Replacements in an antibody Fv modelled against a bacterial archease domain-containing protein

Target, an archease domain-containing protein: MNAASGHPNEGGVMETGQASATREARPWGEHLARGPEHWVRGRGRSLEEAFEQAAVALCALVVDRDAVEVREEAELVCEATELDRLLADWLRAVVHKMASRHLLFRCFAVRMDGTRLFGHAFGEPWDRERHPSARDVRGVSLVGTRVCQGADGLWTAECEVEL

Starting Fv, numbered sequentially along each chain: VH: EVQLQESGPSLVKPSQTLSLTCSVTGVSISLYNKNWIRKFPGNKFEYMGYIKPSGDTYYNPSLKSRISFTRDTSKNQFYLKLNSVTTEDTATYYCAIGTLLIWGAGTTVTVSS VL: DVVMTQSPVSLPVSLGDQASISCRSSQSLVDEDGDTNLHWFLQKPGQSPKLLIYKVSYRFSGVPDRFSGSGSGTDFTFKISRVEAEDLGVYFCFQSAQLPYTFGGGTKLEIK

Here is the predicted structure of the unmutated complex.
């Protein structure tokens, strides 16, 4: 539901309280400790939210998210018949856009229509002074890519990221 | 669902300033390019320009210094001012957001005495 | 400015016919990502333009698969495999590769 607000998962009152009940109402991204590579996971009440948060988690491996402002938008498109493949393609498209346009992203909006994903990424050009610690992402592995919906209705999208 | 609606006068006299408002629901305008486009009689479109999320603007050189865009992100609105209008500015004016353009309904403005 | 030339200007069809519309640009529309920023809109009478195809060949959300786009470089084609009554209106190609962004002159799809 945080499609492009620039405050996509961080509401005012909830940020100060951050109780377990309030965090369950919001999608989130996280990093997993699984061997030598980085793993990212997005979770949300919709498939779109899970994909958005997986991309947020990926971008957090590249740069401190708080250092990235939204000054530009970019569009991305992916198509695949299987969700695991679609997630990997989505994250690869994000990495490719960052590399080819020298962009860093803060947040995302995802819309799916059948086997097609239309995405918006929001961020700004990489600036040595504003983003001195930003690092490259070399690839996204298909091994271990997983998209599923749990019994509680929560979607999970996780993927290994090579830095 | 994203919706955009233009509002403003339907009739403006020559030499006056045309002011239009675009009201947006469904997304925050702060993240998207905010565009203005107009359609002249005869199905000819002219891209007028945009405001980026950064606040930077682009104006079509055909409009030169006659045009300015502003925005109010707290109201989720953005605005067009076109100075010194003539009858050649008679058109349907559209606002749009994003780089692929999601359009508003359009508002027809006639410039005449 | 990039000049967008559409043909034909008017395309009379019978329902169920295939329709084909050409758009040519005066310059390459390929950006530094390798994307080709050529898009197609339909404007029905009394309505705002609606995006059908973006970046040459991708159908926008909710657009039926009878609509397709193709092309490369400076030559682009939009096709409807079987025209339906709701497809009638004016089709425009649009480039967002170079400022100012520009539109084709339009093709009116109408019943014979």

All structures and outcomes here are computed predictions, and none is confirmed by experiment.

1. Q: Heavy-chain Y32 rests against target E73, H120 and F122. Is Y32R worth making? A: Probably not; binding is predicted to fall, so the starting Fv remains the working design. Arginine reaches the same three residues, and hydrogen bonds appear elsewhere, but heavy-chain L100 loses target F118. An aromatic ring probably fits beside the target's histidine and phenylalanine better than a flexible, charged side chain does.

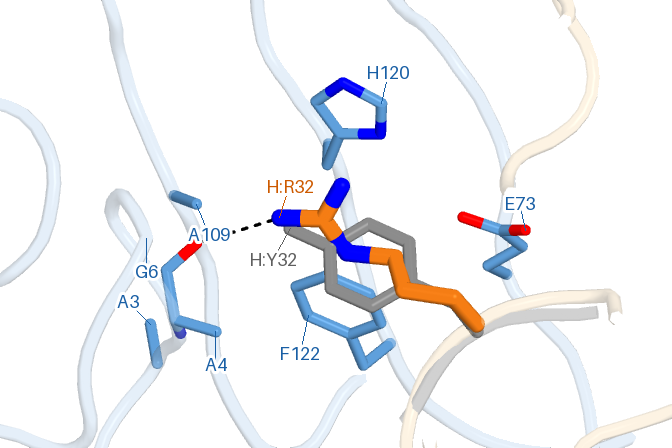
Heavy-chain Y32R near target E73, H120 and F122, with the old side chain gray, the new one orange and target residues blue. Throughout, dashed lines are the polar contacts of just the one model drawn; the description keeps to bonds found in a majority of the models.

2. Q: Heavy-chain S54 touches target R71 and shares a backbone hydrogen bond with it, while light-chain Y58 lies against target V77. Does S54W + Y58M weaken binding, as a colleague thinks? A: Yes, a large loss is predicted, and the pair is set aside. The binder shifts: tryptophan spreads over target V70 through E73 without the backbone bond, and methionine only grazes target R116. Either the added bulk or the lost ring could be responsible.

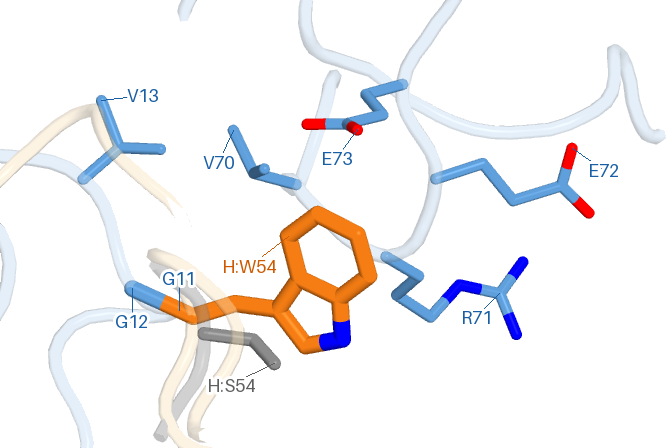
Heavy-chain S54W near target V70 through E73, with the two designs superimposed.

3. Q: Heavy-chain K52 forms a salt bridge with target E72. Judge K52S: does binding drop? A: Yes, predicted binding drops sharply, so lysine stays. No reliable arrangement of the complex emerges, leaving the new contacts unknown. Serine is short and uncharged, so the missing salt bridge is the likely cause.

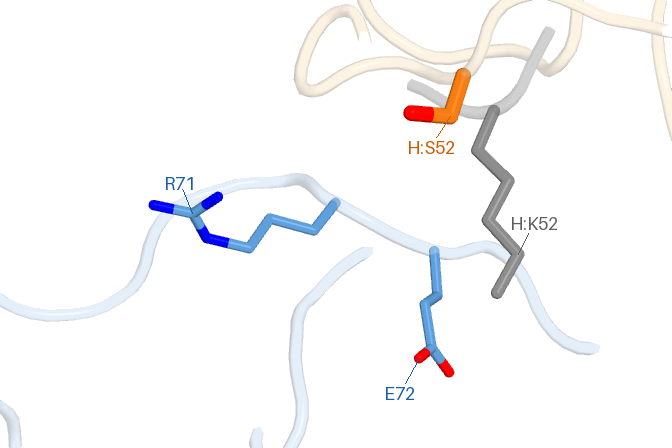
Heavy-chain K52S with target R71 and E72.

4. Q: Light-chain N37 has no consistent contact with the target. Is N37D worth it? A: Not for binding; little change is expected, and it is not kept. Aspartate sits near the like charge of target E75. Meanwhile, heavy-chain T99 gains a backbone hydrogen bond to target E73, and light-chain F60 meets target F118. These gains may offset the repulsion.

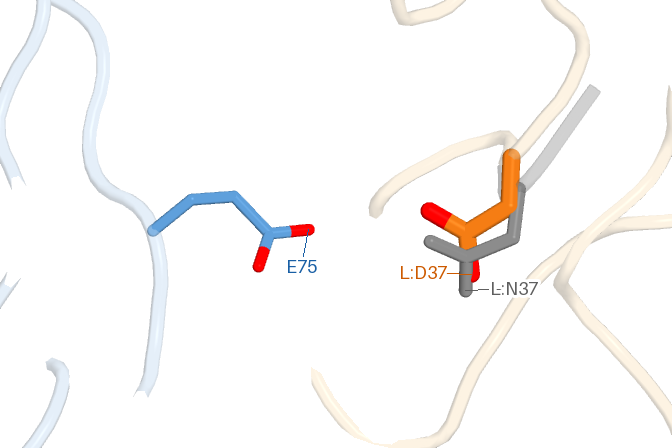
Light-chain N37D with target E75.

5. Q: Light-chain R59 makes a backbone hydrogen bond to target R116, with their positive charges close together. Is it true that R59Q binds more poorly than the working design? A: No, predicted binding is comparable, and arginine stays. Glutamine touches and hydrogen-bonds to target R116 as the binder shifts position. Removing the charge brings no clear benefit, suggesting that the repulsion costs little.

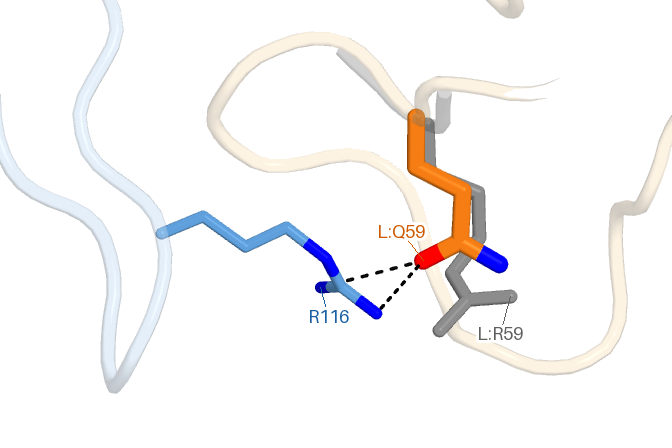
Light-chain R59Q with target R116.

6. Q: Heavy-chain S28 has no regular target partner, and heavy-chain L31 touches target V70 and F122. Judge S28P + L31F: does binding drop? A: No, it is predicted to climb, and this becomes the working design. Proline lies against target H7 and P8. Phenylalanine keeps leucine's partners and adds target P8 and C107. The larger ring plausibly fills this hydrophobic patch better, although this design alone cannot divide the credit.

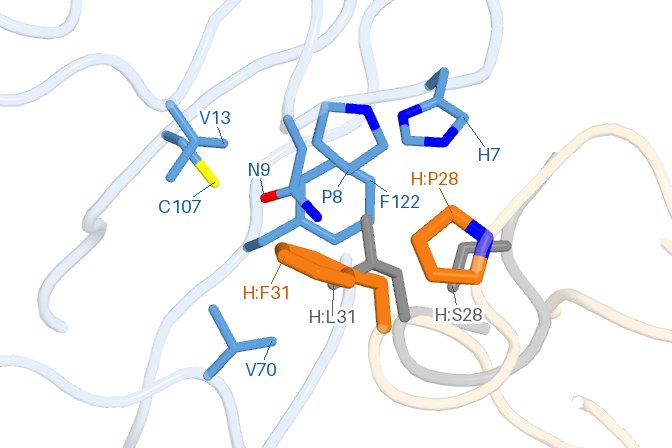
Heavy-chain S28P + L31F with target H7, P8, V70, C107 and F122.

7. Q: Heavy-chain S54 bonds to the backbone of target R71, and light-chain Y58 covers target V77. Is S54R + Y58Q worth trying? A: Probably not; binding is predicted to fall steeply, and neither is kept. The binder cannot be placed on the target with confidence. A long arginine may disrupt the close backbone pairing, and glutamine gives up an aromatic surface, but their effects cannot be separated.

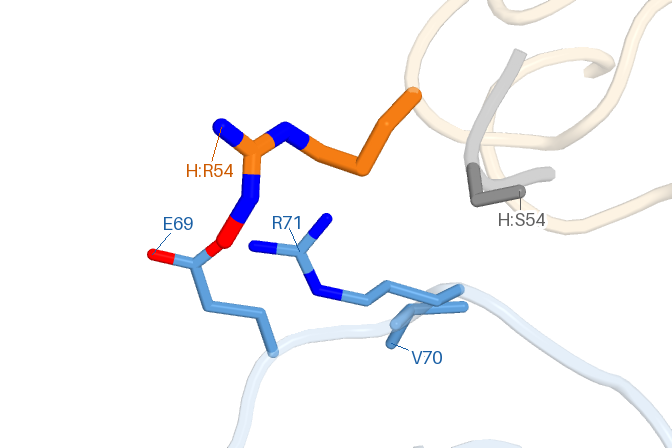
Heavy-chain S54R with target E69, V70 and R71.

8. Q: Heavy-chain G98 only brushes target E73, while light-chain Y58 rests on target V77. A colleague expects G98S + Y58W to bind more poorly. Does it? A: No, stronger binding is predicted, and both join the working design. Serine hydrogen-bonds to target H120, and tryptophan extends across target V77, C78 and E79. Heavy-chain L100 also reaches target H120, and light-chain Y54 meets target E75. The added hydroxyl, the broader ring or both may account for the gain.

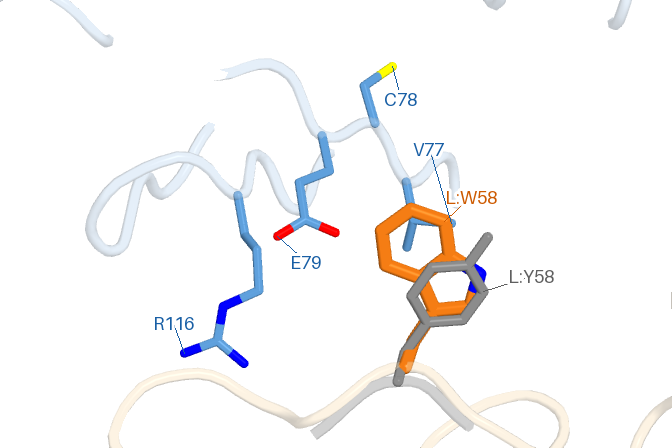
Light-chain Y58W with target V77, C78, E79 and R116.

9. Q: Heavy-chain F31 touches target P8, V70, C107 and F122. Heavy-chain Y32 contacts target E73, H120 and F122 and hydrogen-bonds to the backbone of target G6. Does binding drop with F31R + Y32T? A: Yes, modelled binding drops a long way, so both rings stay. Arginine retains only target F122, and threonine makes just a hydrogen bond to target E73. A new salt bridge from light-chain D31 to target R101 apparently cannot make up for the lost aromatic packing.

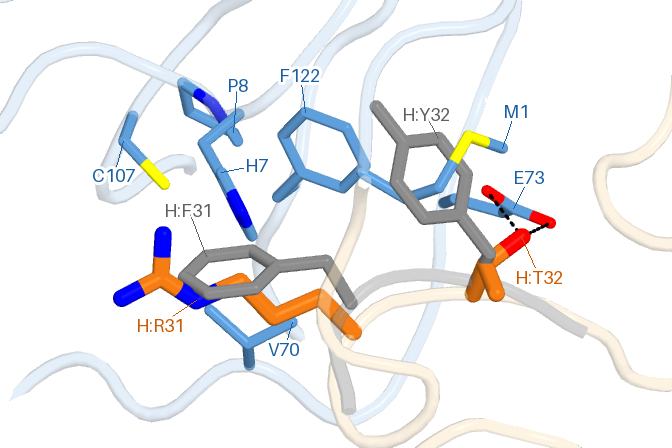
Heavy-chain F31R + Y32T with target P8, V70, E73, C107 and F122.

10. Q: Heavy-chain P28 leans on target H7. Is going back to serine with P28S worth it? A: Not for binding; no real change is expected, and proline stays. Serine makes no lasting contact, heavy-chain V27 leaves target H7, and light-chain Y54 leaves target F118. Those contacts seem dispensable, which points to heavy-chain L31F as the likelier source of the gain in design 6.

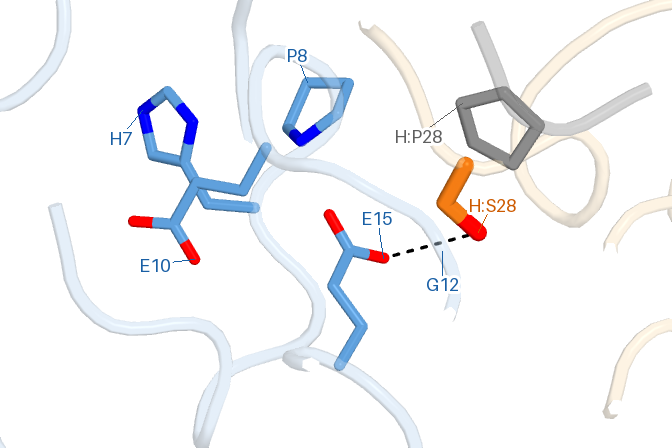
Heavy-chain P28S with target H7, P8 and E10.

11. Q: Heavy-chain F31 sits among target P8, V70, C107 and F122, and heavy-chain P53 lies along target V70, R71 and E72. Is it true that F31L + P53V weakens binding? A: Yes, the predicted loss is large, and the working design stands. Leucine holds only target F122, whereas valine keeps proline's partners and adds target E73. Poorer filling of the hydrophobic patch is a likely cause, though losing proline's rigidity may also matter.

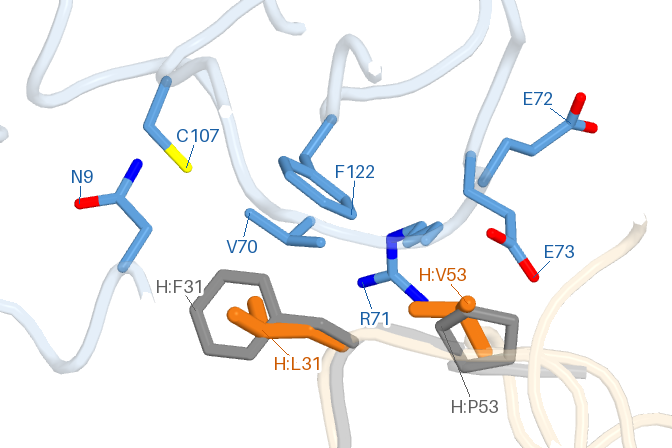
Heavy-chain F31L + P53V with target V70 through E73, C107 and F122.

12. Q: Heavy-chain Y32 engages target G6, E73, H120 and F122, and heavy-chain S54 pairs with the backbone of target R71. Judge Y32I + S54W: does binding drop? A: Yes, a severe drop is predicted, and the pair is discarded. The modelled complex is too uncertain for contacts to be read. Losing the tyrosine ring and crowding the backbone pairing are both plausible causes, in line with earlier designs.

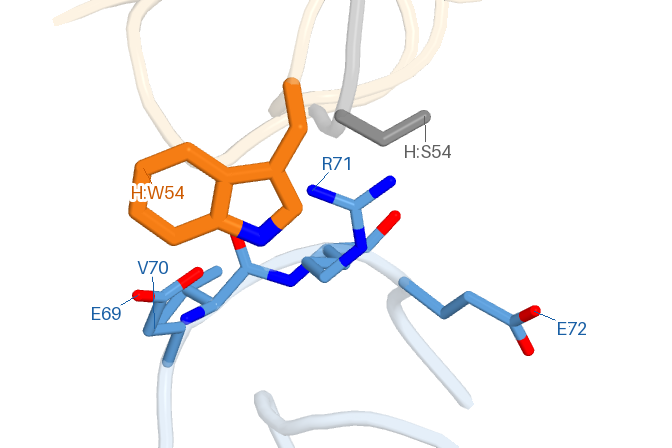
Heavy-chain S54W near target E69 through E72, with the two designs superimposed.

13. Q: Heavy-chain S98 hydrogen-bonds to target H120. Light-chain Y54, in the framework, touches target E75, V77 and F118 and hydrogen-bonds to that glutamate. Is S98T + Y54M worth making? A: Not for binding, which is expected to stay about level, so neither is carried forward. Threonine touches target E73 and H120 and hydrogen-bonds to target E75, while methionine keeps only target F118. The heavy chain's new bonding to the glutamate may balance what the light chain gives up.

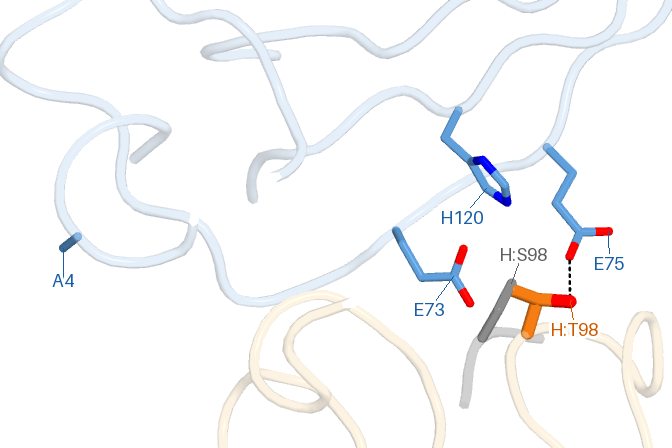
Heavy-chain S98T with target A4, E73, E75 and H120.

14. Q: Heavy-chain G26 just skims target H7, and heavy-chain S54 has its backbone bond to target R71. Does G26A + S54P bind more poorly, as a colleague suspects? A: Yes, it is predicted to bind far more poorly and is not kept. Alanine finds no stable partner. Proline still touches target R71, but the backbone bond is gone, and heavy-chain Y32 and P53 lose target E73 and E72, respectively. Proline restricts the backbone and lacks an amide hydrogen, so it may upset the same pairing that bulky residues seem to disturb. The alanine could also contribute.

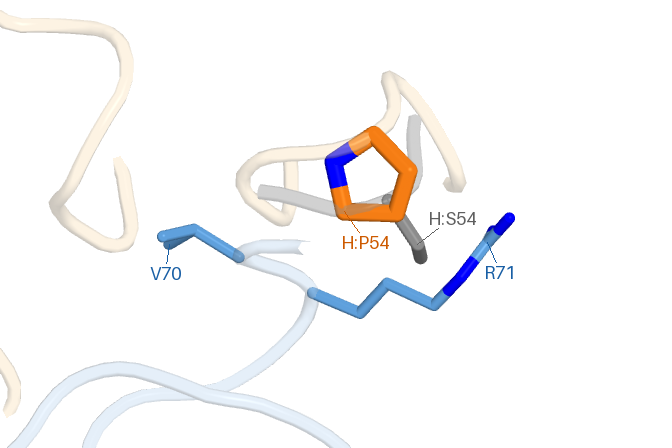
Heavy-chain S54P with target V70 and R71.

15. Q: Light-chain S96, in CDR-L3, makes no sustained contact with the target. Judge S96T: does binding drop? A: No, predicted binding climbs, and the replacement enters the working design. Threonine has no regular target partner either. Elsewhere, heavy-chain L101 meets target F118, heavy-chain I102 meets target N2, and heavy-chain T99 moves its backbone hydrogen bond from target E73 to E75. Heavy-chain V27 and S98 lose their links to target H7 and H120, respectively. Direct contacts do not explain the gain, which may come from a repositioning of CDR-H3.

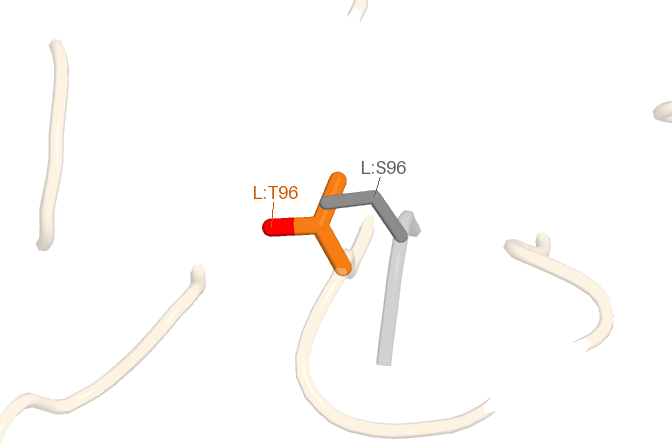
Light-chain S96T, with no target residue near enough to be shown.

Design 15 is the best overall and is predicted to bind far better than the starting Fv. It carries heavy-chain S28P + L31F + G98S and light-chain Y58W + S96T.

Final Fv: VH: EVQLQESGPSLVKPSQTLSLTCSVTGVPISFYNKNWIRKFPGNKFEYMGYIKPSGDTYYNPSLKSRISFTRDTSKNQFYLKLNSVTTEDTATYYCAISTLLIWGAGTTVTVSS VL: DVVMTQSPVSLPVSLGDQASISCRSSQSLVDEDGDTNLHWFLQKPGQSPKLLIYKVSWRFSGVPDRFSGSGSGTDFTFKISRVEAEDLGVYFCFQTAQLPYTFGGGTKLEIK

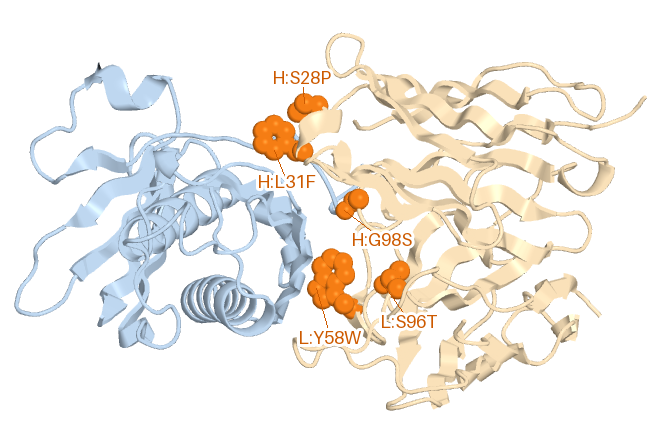
The whole final complex, with the target pale blue, the binder pale orange and side chains that differ from the start as orange spheres.

Against this target, the predictions favor aromatic side chains in CDR-H1: heavy-chain F31 in the hydrophobic patch of target P8, V70, C107 and F122, and heavy-chain Y32 over target strand residues E73, H120 and F122. A broad ring also appears to suit light-chain position 58. In the final complex, its tryptophan covers target V77, R116, L117 and F118 and hydrogen-bonds to the backbone of target C78, although its benefit is never separated from that of heavy-chain G98S.

Along target R71 to E75, the predictions favor complementary charge and close hydrogen bonding. Heavy-chain K52 supplies a positive charge for target E72, and the small heavy-chain S54 pairs with the backbone of target R71. The short, polar heavy-chain S98 and T99 together hydrogen-bond to target E73 and E75. On the target's helix, K97 and R101 form salt bridges with the acidic cluster of light-chain D31, E32, D33 and D35, whose importance no replacement tests. Threonine is favored over serine at light-chain position 96, apparently through an indirect effect.

The predictions argue against removing the rings at heavy-chain positions 31 and 32 or the charge at heavy-chain position 52. They also caution against bulky residues or proline at heavy-chain position 54: every such design fares far worse, though each carries a second replacement. Heavy-chain position 28 and light-chain positions 37 and 59 appear to tolerate the alternatives tried.